# A helical minibinder against a YdcF family protein

The site on this YdcF family protein from Bacillaceae poses a problem of mixed chemistry. Its largely helical surface sets aliphatic and aromatic side chains beside acidic and basic ones, so a binder has to cover nonpolar patches while accommodating nearby charges. All structures and binding effects described here are computed predictions, not experimental measurements.

Target sequence: MNPYDCITDFIYVDHPPEEADMIVIPGSDHLPLARKAAELFRNGFAARILVTGGQPANMQESEWTFLSRELRQLGVPDDALIKEDKALNTFENAVFAKKAADEKGIPYRRLLIPAKASHARRVLLTFQARFPADTECFIVSVPDRNGVTASNWMHSEAGIERTMLEVEKIGRYFKQEVSRWTAGTKPQK

Starting 64-residue minibinder: MTRAFRRFFMRMFRRSPEIRLAFYYFQDEYNRRNGTDLSFREFLRVFFGFGDPDDEDALAALFQ

A model of the two together, with the target as the first chain:
Amino acid sequence: MNPYDCITDFIYVDHPPEEADMIVIPGSDHLPLARKAAELFRNGFAARILVTGGQPANMQESEWTFLSRELRQLGVPDDALIKEDKALNTFENAVFAKKAADEKGIPYRRLLIPAKASHARRVLLTFQARFPADTECFIVSVPDRNGVTASNWMHSEAGIERTMLEVEKIGRYFKQEVSRWTAGTKPQK
Amino acid sequence: MTRAFRRFFMRMFRRSPEIRLAFYYFQDEYNRRNGTDLSFREFLRVFFGFGDPDDEDALAALFQ
Repeated sequence: MNPYDCITDFIYVDHPPEEADMIVIPGSDHLPLARKAAELFRNGFAARILVTGGQPANMQESEWTFLSRELRQLGVPDDALIKEDKALNTFENAVFAKKAADEKGIPYRRLLIPAKASHARRVLLTFQARFPADTECFIVSVPDRNGVTASNWMHSEAGIERTMLEVEKIGRYFKQEVSRWTAGTKPQK
Repeated sequence: MTRAFRRFFMRMFRRSPEIRLAFYYFQDEYNRRNGTDLSFREFLRVFFGFGDPDDEDALAALFQ
């Protein structure tokens, strides 16, 4: 009996990809997100990739610039890319992604969202909170920078720290939702 | 989980009401999956692997 499975299954969301109106990359310096997005694009899951992210203090350029450069090197044409270059956190990734889609007239009934494995639940919750209730969000996860995954997070201090920090942020930002789930309503898988 | 990792984990738990809130959900999910009705204290004992009498002081400290 593994008591960590409840945490693992909650935090490390990973969905089979579905055909979608667009792929949305939450801003990051993690190149595997761009590689997953390019793979999904090339396999025909969506015709557009919205890349989010401004310039955090620790970067020499915006996350938009960083990730879109990798996408172009992987063969994604410029006219498939939608630019969002101001967001500095996960909440702004979702808010500004919706704004960019609205400005371009891009539908968002279904979204594919590449995410770092340990970040997956918070990305899902954040996008669900900022997009209409009938928007379907599909998280397609990739391993974190140090290879932290659903299967290994409890075996290292770094994995435990990353996972518990995500639990903490969810308890902070989604307090009412967590309380409601304890009362019998479960989060979307 | 090593004893050092357990202590790190417990410090985060003690200092974070947000983590404690989420652990009520994890308690509920654990009970649902296993057909048990563990109290929150009993769930924490299972989660942190407490079986040693010396661990009861550590377990009690989680609630301060």

Each mutant was made from the incumbent, the best design up to that point. Changes always refer to binder residues.

## Helix 1 and the middle of helix 2

Predicted affinity for the Phe9Tyr mutant stayed about the same. In helix 1, Phe9 lay against the target's Trp153, Ile160 and Met164. Tyrosine kept these partners and reached target Tyr4, while binder Asn34 lost touch with target Met1. The extra hydroxyl seemed tolerable, but the starting design remained the incumbent.

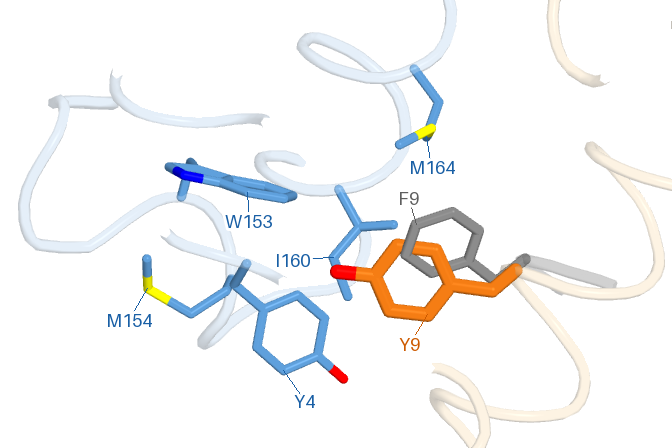
Phe9Tyr near target Tyr4, Trp153, Ile160 and Met164, with the old side chain in gray, the new one in orange and target residues in blue. These views use one predicted model apiece and draw its polar contacts as dashes; the text goes by what most predictions agree on, which may be fewer bonds.

Next to the incumbent, Phe26His was predicted to bind far worse. Phe26, in helix 2, had sat against a nonpolar patch formed by the target's Cys6, Ile7, Phe10 and Val167. The mutant could not be placed reliably, so its contacts were unknown. Histidine's smaller, polar ring was probably a poor match for that patch.

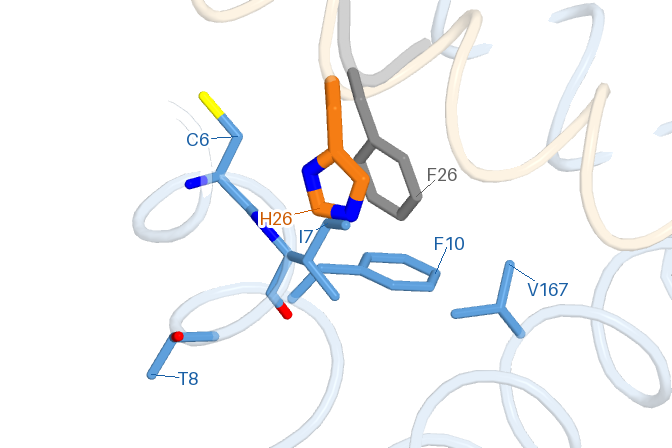
Phe26His, with the mutant laid onto the earlier design's pose, near target Cys6, Ile7, Phe10 and Val167.

Phe8Tyr showed essentially no change in computed affinity and was not kept. Both rings at this helix 1 position rested on the target's Ile160 and Glu161. With a charged neighbor, this spot was plausibly exposed enough to accept a hydroxyl.

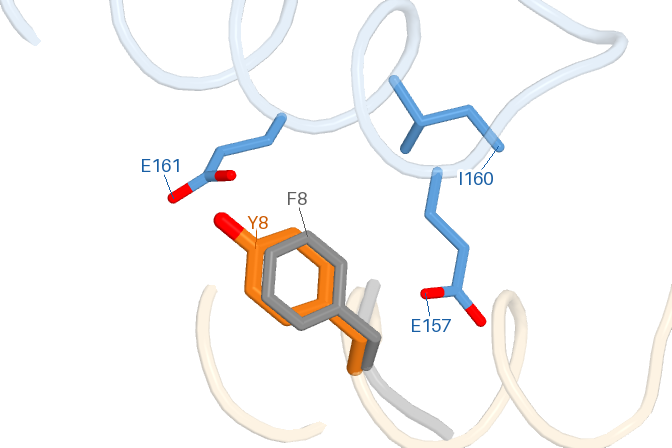
Phe8Tyr beside target Glu157, Ile160 and Glu161.

Glu18Leu, Ala22Met and Tyr24Trp, placed together in helix 2, left predicted binding about where it was. Leu18 removed a negative charge close to the target's Glu168 but lost contact with Gly171. Ala22 had only grazed the target, whereas methionine reached its Phe10, Val167, Ile170, Gly171 and Val178. Position 24 just brushed target Thr182 with either ring. Binder Leu21 and Asn34 also lost contacts, perhaps offsetting any benefit, and the incumbent stood.

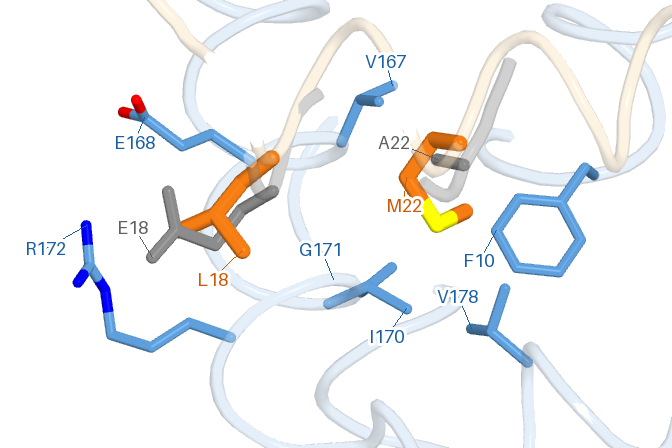
Glu18Leu and Ala22Met among target Phe10, Val167, Glu168, Ile170, Arg172 and Val178.

## The nonpolar surface under helices 1 to 3

Predicted affinity went up for the mutant combining Phe9Met, Ala22Met and Phe47Met, which became the incumbent. Met9 kept the target's Ile160 and Met164 but gave up Trp153. Met47, in helix 3, covered target Pro3, Tyr4 and Ile7 as phenylalanine had. Met22 again extended into the patch around target Phe10 and Val167. Filling that space with a flexible, nonpolar chain was a plausible source of the gain, but no mutant isolated it, and its earlier appearance had brought no net benefit.

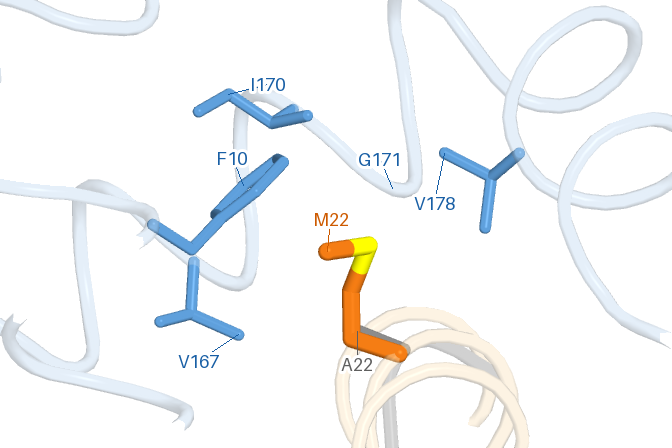
Ala22Met among target Phe10, Val167, Ile170, Gly171 and Val178.

Compared with this new incumbent, a mutant carrying Ser16Pro, Phe23Lys and Tyr30Phe was expected to bind far more weakly. Proline, in the loop before helix 2, lacked the hydrogen bond that serine had made to the target's Glu168. Within helix 2, Lys23 abandoned target Ile7, while Phe30 kept Cys6 and added Pro3. Binder Glu18 and Ile19 lost contacts too. The missing hydrogen bond, a stiffer loop or the lost nonpolar cover could each have contributed.

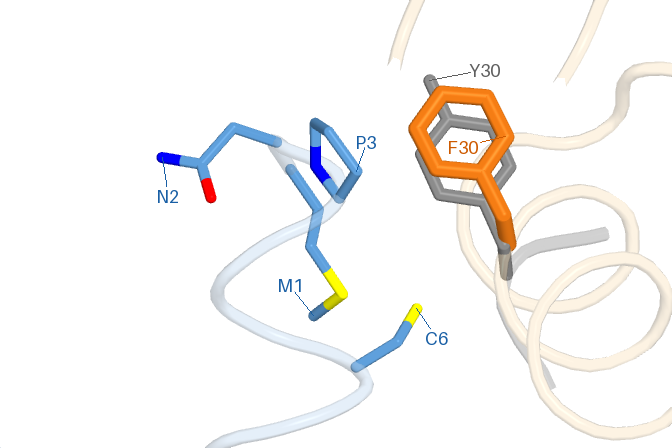
Tyr30Phe near target Met1, Asn2, Pro3 and Cys6.

## Along helix 2 and into helix 3

Tyr24Asn, Tyr25Gln and Arg33Glu together brought a large loss in computed affinity, and no dependable bound arrangement emerged. Tyr24 had been peripheral, but Tyr25 had lain against the target's Phe10 and Trp181. Arg33 had formed a salt bridge with target Asp9 and a hydrogen bond to the backbone of Asp5. Putting an amide beside the aromatic rings and an acid beside the aspartates were both likely liabilities, though their effects could not be separated.

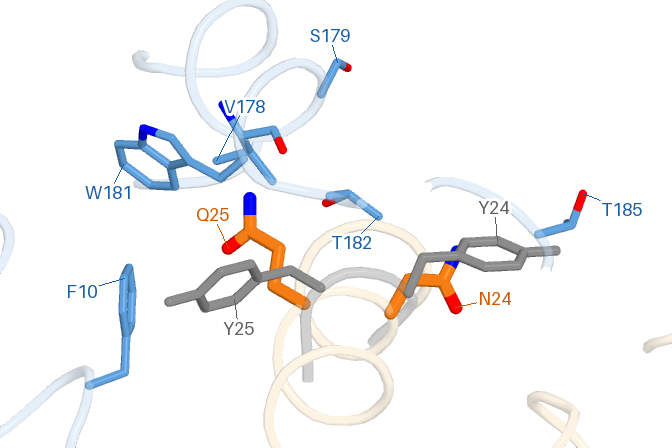
Tyr25Gln and Tyr24Asn, with the mutant laid onto the earlier design's pose, near target Phe10, Val178, Trp181 and Thr182.

Introducing Tyr24Thr, Asp37Glu and Val46Leu hardly shifted predicted binding. Thr24 remained at the fringe of the target's Thr182, loop position 37 stayed off the interface, and Leu46 in helix 3 touched target Pro3 as valine had. These marginal positions appeared permissive, and the changes were not retained.

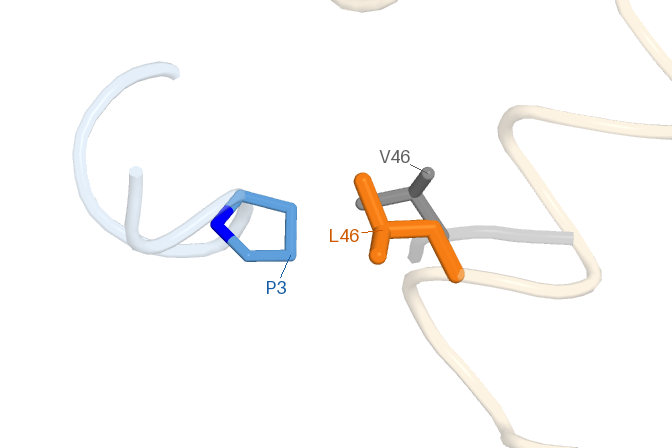
Val46Leu next to target Pro3.

Predicted affinity went down with Leu21Asp, Phe23Leu and Glu29Trp, all in helix 2. Leu21 had rested along the target's Gly171, Lys175 and Val178, whereas the short, charged aspartate only skimmed Val178. Leu23 no longer reached target Ile7. Trp29 gained contact with target Cys6 and Asp9, apparently too little to compensate for the nonpolar contact lost elsewhere.

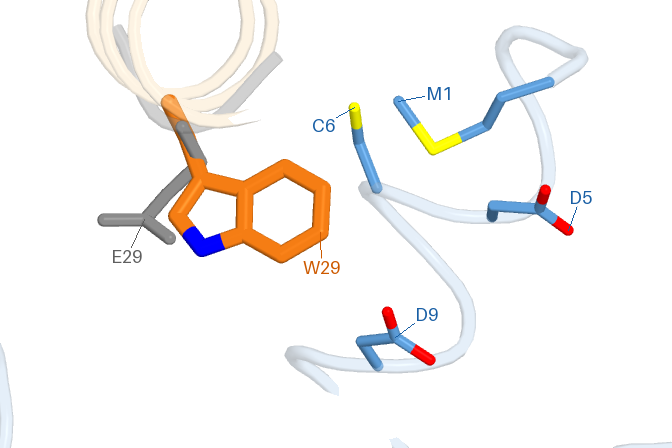
Glu29Trp near target Met1, Asp5, Cys6 and Asp9.

## The start of helix 1

In the model, the Phe5Gln mutant bound better than the incumbent and replaced it. Phe5 had leaned on the target's Tyr4 and Ile160. Glutamine kept Ile160 and hydrogen-bonded to the backbone of His155 in a target loop, suggesting that an amide suited this edge better than a ring. Farther away, binder Ile19 reached target Val167, Phe43 met target Cys6, and Met47 made a backbone hydrogen bond to target Tyr4. The gain belonged to this one change, though perhaps not solely to its own hydrogen bond.

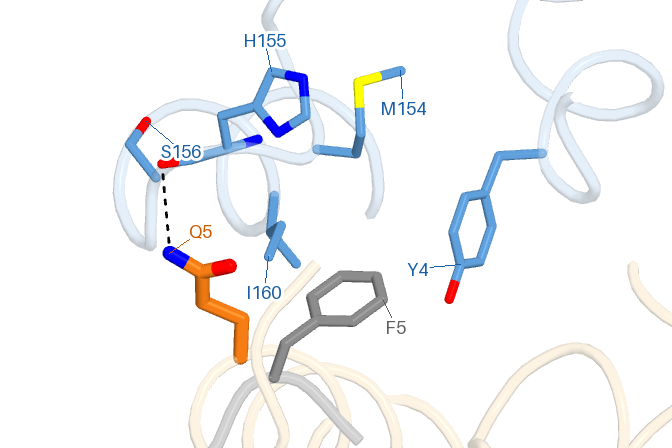
Phe5Gln beside target Tyr4, Met154, His155, Ser156 and Ile160.

## Position 25 and the binder's C-terminal half

The combination of Tyr25Phe, Phe43Tyr and Leu59Val gave no appreciable change in modelled affinity and was set aside. Phe25 preserved tyrosine's contacts with the target's Phe10, Trp181 and Pro187, so the hydroxyl looked dispensable. Tyr43 in helix 3 lost touch with target Cys6, and position 59 in helix 4 stayed clear of the target.

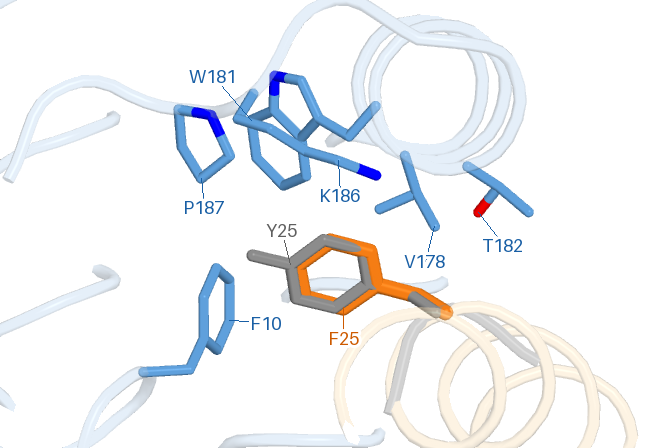
Tyr25Phe near target Phe10, Trp181, Lys186 and Pro187.

Tyr25Phe with Phe50Leu and Phe63Leu shifted predicted binding favorably, and all three were carried forward. Phe25 again kept the same partners. Neither loop position 50 nor position 63 in helix 4 made lasting contact with the target, before or after. Binder Met47 gained target Ile7 while Met9 lost target Trp153. These contacts did not explain the improvement, which may have involved the binder's own fold.

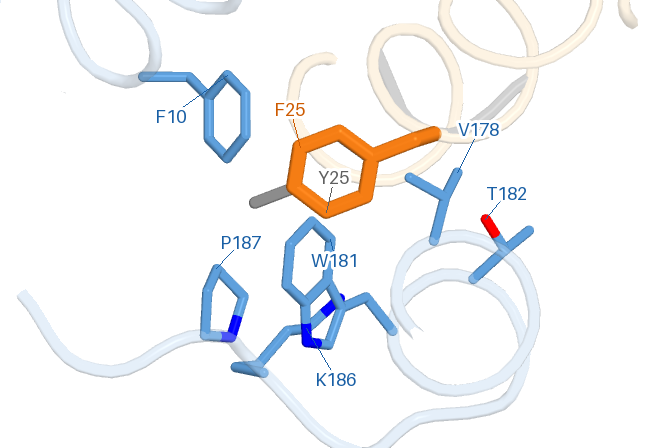
Tyr25Phe among target Phe10, Val178, Trp181 and Pro187.

## Both flanks of the interface

Predicted affinity fell sharply with Arg6His, Glu18Arg and Phe26Asn. His6 in helix 1 lost a faint contact with the target's Tyr4, and Arg18 turned a like-charge encounter with target Glu168 into a salt bridge. Asn26 hydrogen-bonded to the backbone of target Cys6 but left Ile7, Phe10 and Val167. The binder shifted, breaking Gln5's bond to target His155. Given the Phe26His result, polarity at position 26 was the likeliest cause.

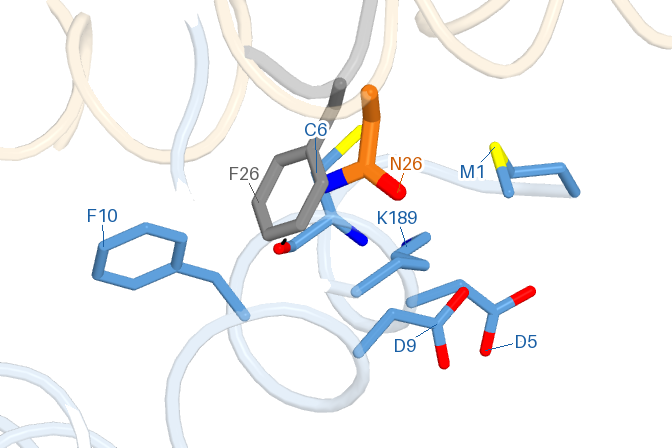
Phe26Asn, with the old binder laid onto the new pose, near target Asp5, Cys6, Asp9 and Phe10.

A mutant with Phe8Leu, Phe25Leu and Glu29Thr was expected to bind about as well as the incumbent, which stayed. Leu8 held the target's Glu157 and Ile160 but not Glu161, and Leu25 held target Phe10 and Trp181 but not Pro187. Thr29 traded a salt bridge with target Lys186 for contact with Cys6. In this combination, neither the rings nor the bridge seemed essential.

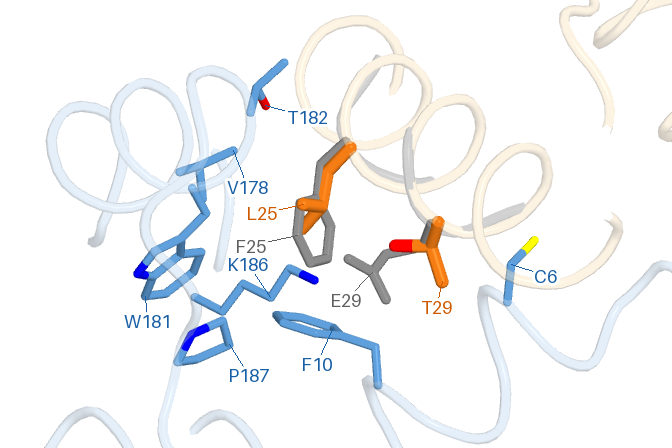
Phe25Leu and Glu29Thr near target Cys6, Phe10, Trp181, Lys186 and Pro187.

Phe8Val made little difference to computed affinity and was not adopted. Valine still touched the target's Glu157, Ile160 and Glu161, suggesting that a small nonpolar side chain sufficed there.

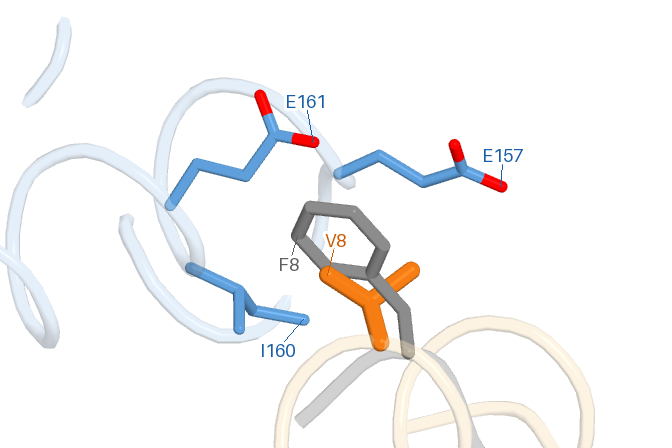
Phe8Val beside target Glu157, Ile160 and Glu161.

## What the target wants from a binder

The best design carried Phe5Gln, Phe9Met, Ala22Met, Tyr25Phe, Phe47Met, Phe50Leu and Phe63Leu. It was predicted to bind far better than the start, with a confidently modelled interface.

Final sequence: MTRAQRRFMMRMFRRSPEIRLMFYFFQDEYNRRNGTDLSFREFLRVMFGLGDPDDEDALAALLQ

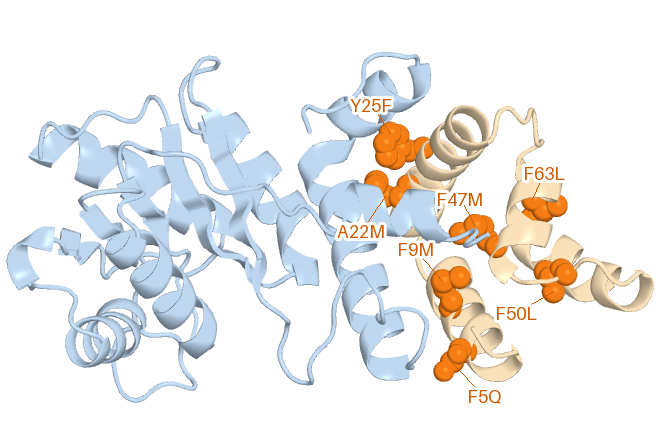
The final complex, with the target in pale blue, the binder in pale orange and side chains that differ from the start as orange spheres.

The predictions favored a nonpolar face on helix 2. The clearest need was Phe26 against the target's Cys6, Ile7, Phe10 and Val167. Evidence from combined changes also supported Leu21, Met22, Phe23 and an aromatic residue or leucine at position 25, with methionines at 9 and 47 covering the nonpolar surface on either side.

Polar groups were favored at the rim, notably Gln5 by the target's His155 backbone. Less certainly, Ser16 and Arg33 were worth keeping opposite target Glu168 and Asp9. Positions 8, 24 and 46 tolerated variation.

The predictions argued against polar or charged replacements at 21, 23, 25 and especially 26, and cautioned against proline at 16 or an acid at 33. A new salt bridge and hydrogen bond did not rescue predicted binding when the central nonpolar contacts were lost.